The target is proteophosphoglycan from Rhodospirillaceae.

Target sequence: MAGSYKKTKSSDMQLTEPSKQVERIADLESRIPIKDFEMRIAKDGVWYHQGKPIKRLPLVKLFASVLRKEEDESYWLVTPVEKGTIEVEDAPFLAVEVQRVISNENKPFNTDFSFRTNLDEVVTCGLEHPLRVDVDPETEEPNPYIVVRDGLEAKITRSVFYELIDAANERIIDGKRFLGIWSKGIFFQLGQIDTD

Starting nanobody, numbered sequentially along the chain: QVQLVESGGALVQPGGSLRLSCAASGFTNDIFMMSWYRQAPGKEREWVAAILSLDDRTSYEDSVKGRFTISRDDARNTVYLQMNSLKPEDTAVYYCARYDFEIRTIYSYWGQGTQVTVSS

The two are predicted to dock like this:
Amino acid sequence: MAGSYKKTKSSDMQLTEPSKQVERIADLESRIPIKDFEMRIAKDGVWYHQGKPIKRLPLVKLFASVLRKEEDESYWLVTPVEKGTIEVEDAPFLAVEVQRVISNENKPFNTDFSFRTNLDEVVTCGLEHPLRVDVDPETEEPNPYIVVRDGLEAKITRSVFYELIDAANERIIDGKRFLGIWSKGIFFQLGQIDTD
Amino acid sequence: QVQLVESGGALVQPGGSLRLSCAASGFTNDIFMMSWYRQAPGKEREWVAAILSLDDRTSYEDSVKGRFTISRDDARNTVYLQMNSLKPEDTAVYYCARYDFEIRTIYSYWGQGTQVTVSS
């Protein structure tokens, strides 16, 4: 039952002003009814409802604010009054811009890489927002991702990935050569370099 | 500074109709969800209906589907609950709630309620 979302001290005595309460929606009440949202996030980052694109960015941002990824890899929208799964074809976000920031510190690993998503969230690559590259074993195509929040990832677009490659450093790990980026003092591999 | 005020609660006979209103003032965010809840004596508050500000999509608790209709008048900053075919089990204090959404945080605001009594 969604009616237990907010606790008031004495509702009979509330005369004039609504109370404000802050609560993390991710702490789900089991009694929130399940609803079919009929929504899908396509590979290109477009949100669909009943097969039609949602064109209003503020509405997409609202739904993204209640998006949750569960341990079984399913994706849910969770509001105070209803919850339900949605389809996500690849990742729920796209990383559409990257910015390299160089620290003034006297260290060879003084760069940070910050990514902006198609919904205008900004995250800096590091332990809290790790980058990974998943290589298709059949085509050898790289599929790069960065964690945005709570297990929700952004697919890094091809153009942003090429910017990362252009800024990459080489490192030898276990006798193999890798291209990668340093961010927050951590080396994130982008791909292995072929040796002759 | 922000306020939600419910009105329209009354005593009505079974099978009758009522229209509840929730007037909102002082809110600046155009992205929100409005809901009606009700609470009968000795029971937990339960959700009744909701409407989303941006596209006016609605949802209803199963026991009120087909009898209750939630709607908005954006120009008046008012949300309505049209209640038809009222039953004694609809007797409750009806509360208006507003939810403003941010990443990982929901702000909720509540009115003081309006009494609906369905009795012969």

Nothing here comes from a binding experiment; every structure and every outcome is a prediction.

## Design 1: L52F and I106Y

Is it true that L52F with I106Y would impair recognition of the target? Yes, recognition is predicted to suffer.

In the starting nanobody, our first baseline, L52 in CDR2 rests against target L62. I106 in CDR3 touches target Y5, I25 and P80, and its backbone hydrogen-bonds to that of target E23. Aromatic rings may be too bulky at one or both sites, but the variant has no reliable pose to check.

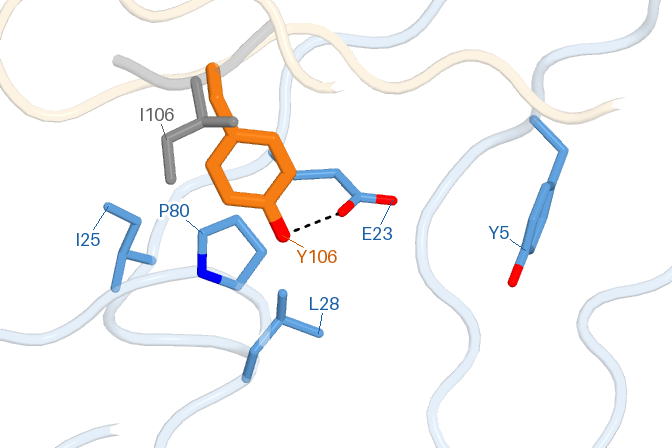
I106Y near target Y5, E23, I25 and P80, with the old side chain in gray, the new one in orange and target residues in blue. Only one of the repeated predictions is pictured each time, with dashes for its possible hydrogen bonds; the description keeps to bonds found in a majority of the models.

## Design 2: S108Q

Is S108Q beneficial, detrimental or neutral? On this baseline, it is predicted to be detrimental.

S108 in CDR3 makes a backbone-to-backbone hydrogen bond with target Q21. Glutamine could make the same bond in principle, though its longer side chain may not suit this arrangement of the loop. The variant cannot be placed with confidence, so that remains a guess.

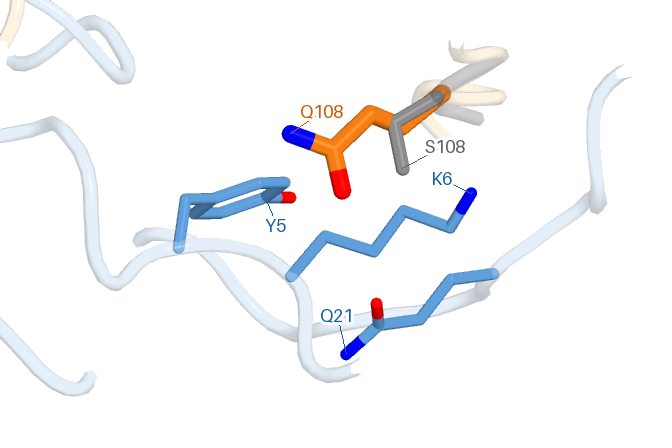
S108Q laid onto the baseline pose, beside target Y5, K6 and Q21.

## Design 3: S59E and Y107W

Briefly, what do S59E and Y107W do to binding? They are predicted to impair it severely.

S59 in CDR2 hydrogen-bonds to target E82, while Y107 in CDR3 lies against target K20 and V22. Glutamate at 59 would put one negative charge beside another, a plausible source of trouble. No dependable pose emerges, however, and the larger tryptophan could also contribute.

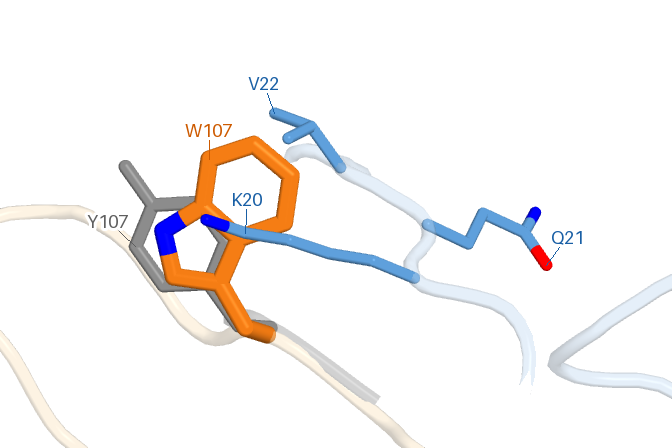
Y107W laid onto the baseline pose, with target K20, Q21 and V22.

## Design 4: Y107R and S108G

Is binding gained or reduced with Y107R and S108G? Reduced, according to the prediction.

Both changes fall where CDR3 runs along target K20, Q21 and V22. Arginine brings positive charge toward that lysine, and glycine may loosen the backbone that bonds to Q21. Either could hurt, but the new contacts are too uncertain to say.

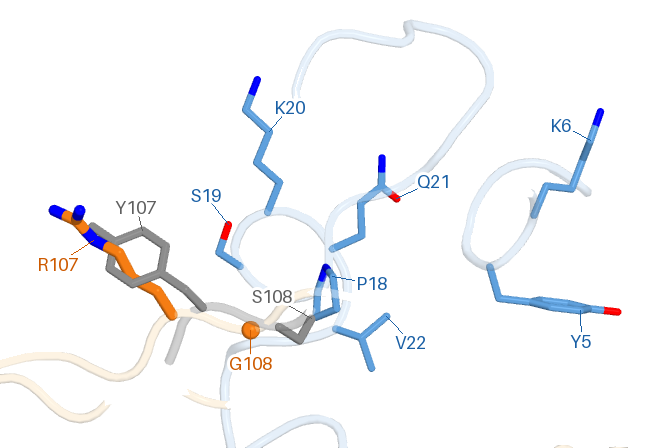
Y107R and S108G, with target residues including K20, Q21 and V22.

## Design 5: S35F and R104H

Do S35F and R104H make a better, worse or equivalent binder? The computed result is a worse binder.

S35 in CDR1 only grazes target V81, and R104 in CDR3 only grazes target D150. Such faint contacts do not explain the loss, and the variant gives no trustworthy pose. The starting nanobody remains the baseline.

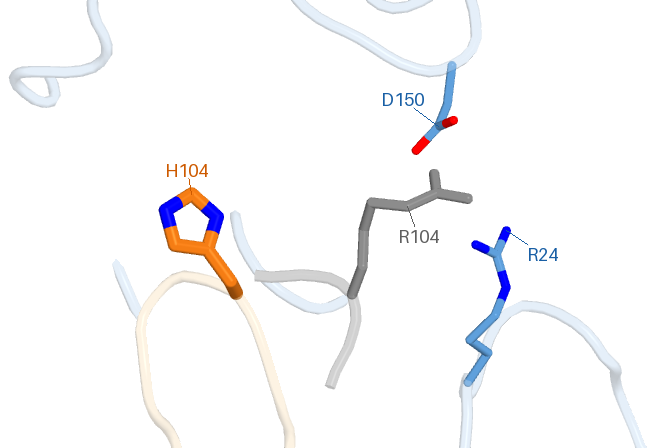
R104H laid onto the baseline pose, near target R24 and D150.

## Design 6: T105V and Y107E

Would T105V with Y107E impair recognition of the target? No, recognition is predicted to improve, and this design becomes the baseline.

Previously, binder T105 leaned on target V22, and Y107 on target K20 and V22. Now V105 just brushes target I25, and E107 just brushes target Q21. These lighter contacts do not account for the gain. A nonpolar valine and an acidic glutamate may suit a stretch of target with both hydrophobic and basic residues, but neither change can be credited alone.

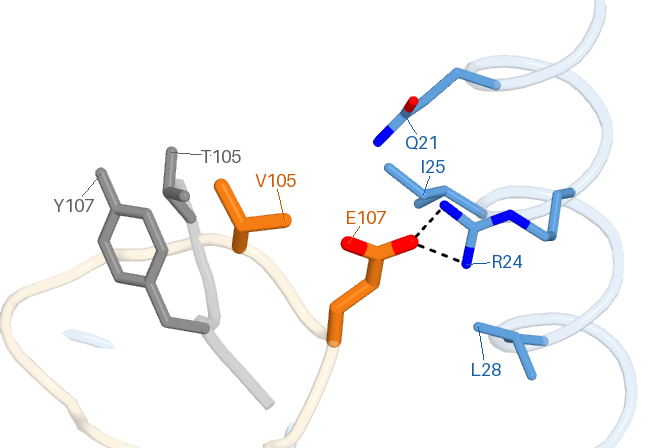
T105V and Y107E near target Q21, R24, I25 and L28, with the old binder laid onto the new pose.

## Design 7: Y99V and F101Y

Which word fits Y99V with F101Y: beneficial, detrimental or neutral? Detrimental, by a wide predicted margin.

In the baseline CDR3, Y99 sits against target P80 and F101 against target L62 and V66. Valine removes a ring from beside the proline, while tyrosine adds a hydroxyl near a greasy helix surface. Both could disrupt hydrophobic packing, though there is no convincing pose to confirm it.

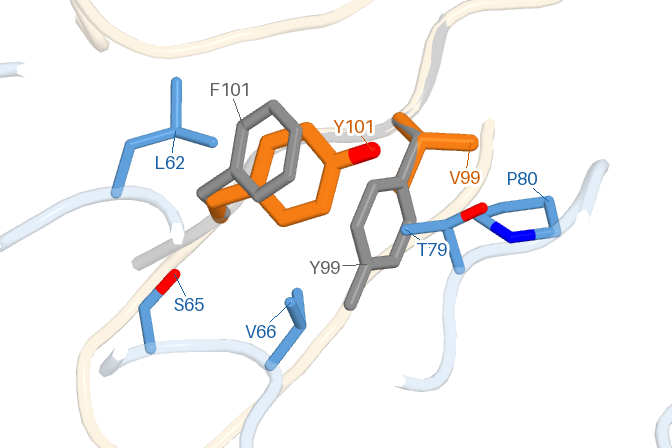
Y99V and F101Y laid onto the baseline pose, with target L62, V66 and P80.

## Design 8: R57W

In short, how does R57W affect binding? It improves predicted binding, and the change is carried forward.

R57 in CDR2 hardly reaches target L59 and F63, whereas W57 settles against both and against target H49. A broad aromatic ring probably suits this largely nonpolar patch better than a flexible, charged side chain. The pose also shifts, bringing binder Y37 and A50 against target V81 and letting Y37 hydrogen-bond to the backbone of target P80.

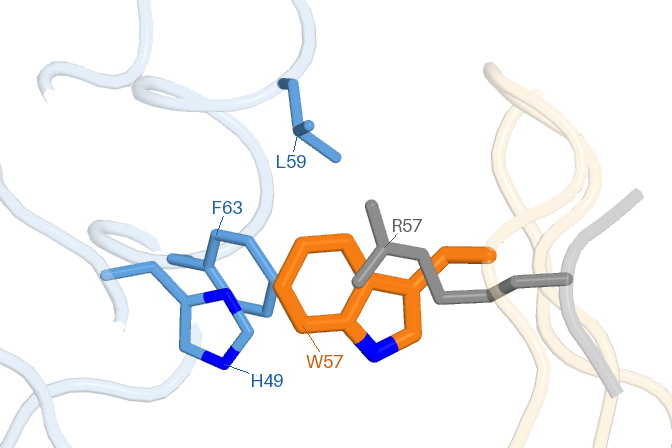
R57W with target H49, L59 and F63.

## Design 9: I31T

Does the nanobody gain or lose binding with I31T? Neither; predicted binding is about the same, and the baseline keeps I31.

I31 in CDR1 touches target L62, while the smaller, more polar threonine finds no lasting partner. The pose adjusts, and binder I106 picks up target I25. That may compensate, or the contact at position 31 may simply matter little.

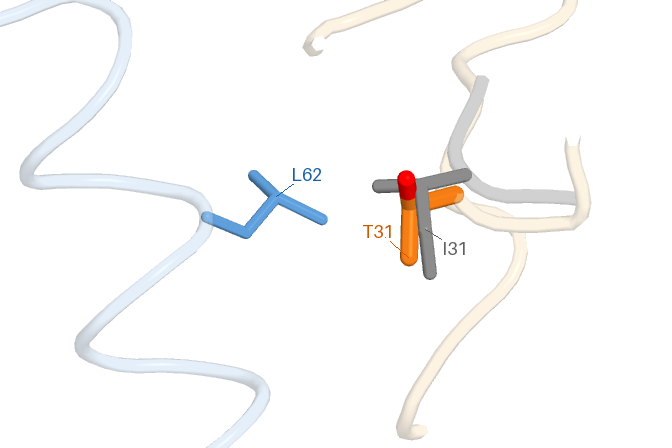
I31T beside target L62.

## Design 10: D55N

How does D55N rate: better binder, worse binder or equivalent? It is modelled as a worse binder.

D55 in CDR2 forms a salt bridge with target R56 and touches target L59. Asparagine, similar in size but neutral, keeps the L59 contact and loses the bridge. The charge therefore seems to matter, even though the shifted pose adds a backbone hydrogen bond between binder L54 and target R56.

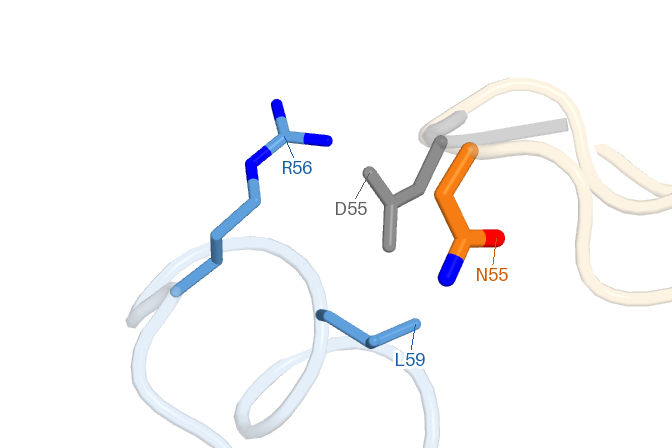
D55N with target R56 and L59.

## Design 11: L54Y and Y99I

L54Y with Y99I would impair recognition: true or false? True, and the predicted loss is large.

L54 in CDR2 nestles against target P58 and L62; tyrosine keeps P58 but trades L62 for R56. In CDR3, I99 still touches target P80, as Y99 did. The pose moves and makes some new contacts, but binder Y37 loses its hydrogen bond to target P80, and binder A50 leaves target V81. The altered shapes may unseat the nanobody from that loop, with either change potentially responsible.

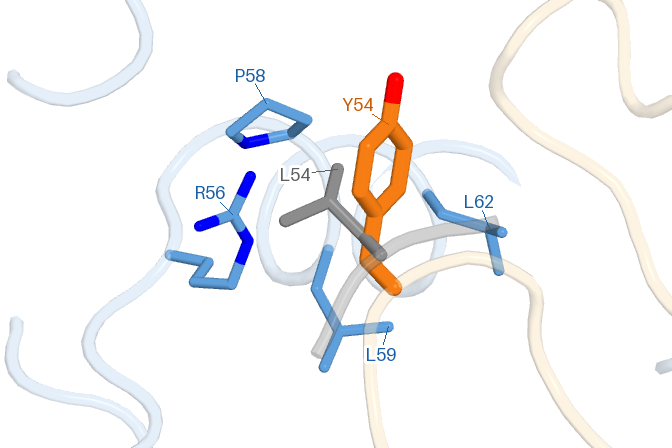
L54Y among target R56, P58, L59 and L62.

## Design 12: I103K and S108Q

Are I103K and S108Q together beneficial, detrimental or neutral? Beneficial in the prediction, so both join the baseline.

CDR3 position 103 has no consistent target contact as either isoleucine or lysine. S108 only skims target P80, while the longer Q108 packs against it. That is a plausible source of the gain, although K103 could act indirectly.

S108Q alone scored as a loss in design 2, when position 108 lay beside target Q21. Its surroundings have since changed, which suggests that a change's value depends on how the loop sits.

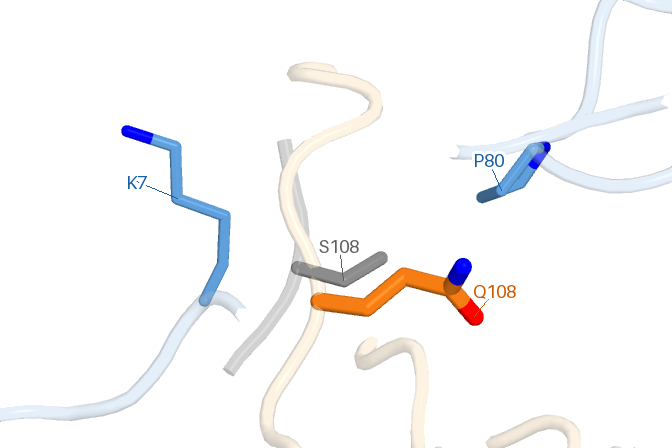
S108Q with target K7 and P80.

## Design 13: L54I and K103P

Put briefly, what happens to binding with L54I and K103P? It is expected to weaken.

Binder I54 keeps target P58 but touches L59 in place of L62, and P103, like the lysine, has no stable partner. As the pose shifts, binder D55 loses its salt bridge to target R56, and framework Y37 and W47 lose target V81 and E82, respectively. A new bridge from binder R104 to target D150 apparently falls short of compensating. Isoleucine's branching or proline's stiffness could lie behind the movement.

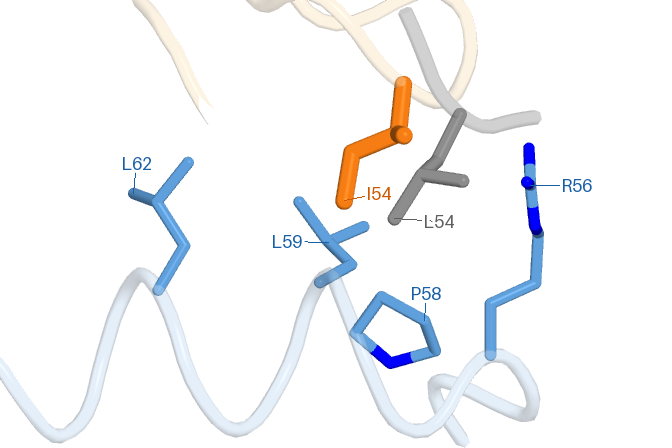
L54I among target R56, P58, L59 and L62.

## Design 14: S59R and E107Y

With S59R and E107Y, is binding gained or reduced? Modelled binding is reduced.

Binder R59 replaces serine's hydrogen bond to target E82 with a salt bridge. Meanwhile, binder E107 had been bridging to target R24, and tyrosine gives that up to rest on target Q21. The pose changes too: among other differences, binder W57 swaps target H49 for F37, and binder I106 leaves target L28. Losing the R24 pairing may be the cost, but so may making room for arginine.

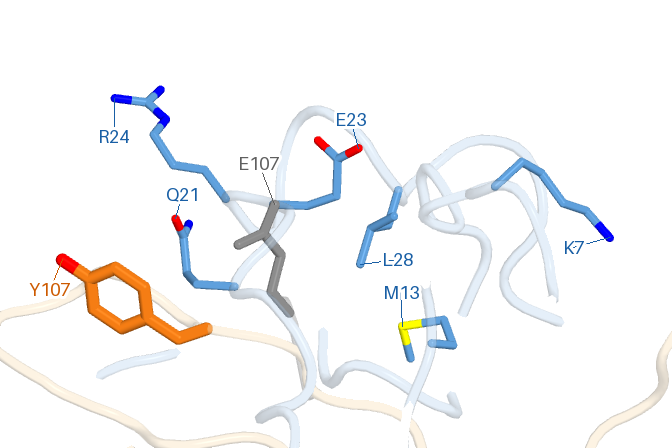
E107Y with target residues including Q21, R24 and L28.

## Design 15: E107Y and Q108S

Is the nanobody better, worse or equivalent with E107Y and Q108S? It is predicted to be a much worse binder.

Both changes restore starting residues, and the early CDR3 contacts return. Y107 lies on target K20 and V22 instead of bridging to R24, and S108 bonds to the backbone of target Q21 instead of packing against P80. Binder D55 also loses target R56. Together, E107 and Q108 appear to hold the loop in a more favorable arrangement.

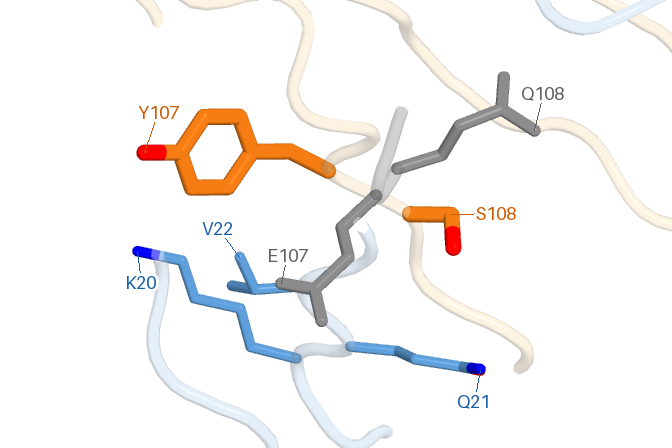
E107Y and Q108S near target K20, Q21 and V22, with the old binder laid onto the new pose.

## The best design and what the target wants

Design 12 is the best overall, carrying R57W, I103K, T105V, Y107E and S108Q. It is predicted to bind far better than the start, with moderate confidence in the modelled interface.

Final sequence: QVQLVESGGALVQPGGSLRLSCAASGFTNDIFMMSWYRQAPGKEREWVAAILSLDDWTSYEDSVKGRFTISRDDARNTVYLQMNSLKPEDTAVYYCARYDFEKRVIEQYWGQGTQVTVSS

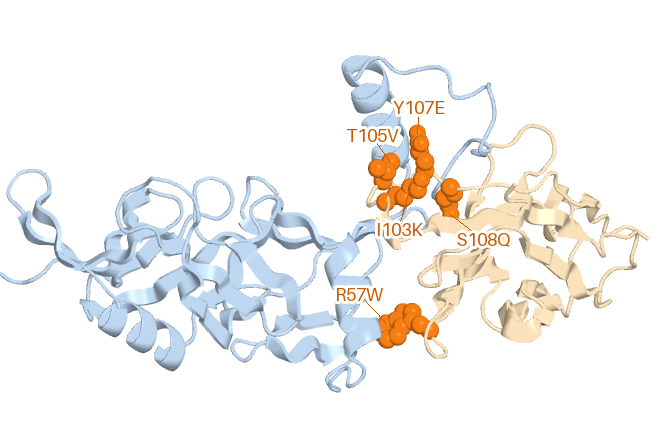
The whole final complex, with the target in pale blue, the binder in pale orange and side chains that differ from the start as orange spheres.

The predictions favor hydrophobic cover for the target helix spanning P58 to V66, supplied by binder L52, L54, W57 and F101. Beside it, they favor a negative charge at binder 55, facing target R56, and a small hydrogen-bonding serine at 59, facing target E82. W57 and D55 have the clearest support because single changes isolate them.

Around target P80 and V81, the favored design uses binder Y37, W47, Y99 and Q108. Nonpolar V105 and I106 meet the target helix at I25 and L28, and acidic E107 pairs with target R24. Binder position 31 tolerates threonine.

The predictions argue against neutralizing binder D55. From paired changes only, they also discourage aromatics at binder 52, 54 and 106, isoleucine at 54, either charge at 59, smaller aliphatic residues at 99, tyrosine at 101, and a return to Y107 and S108.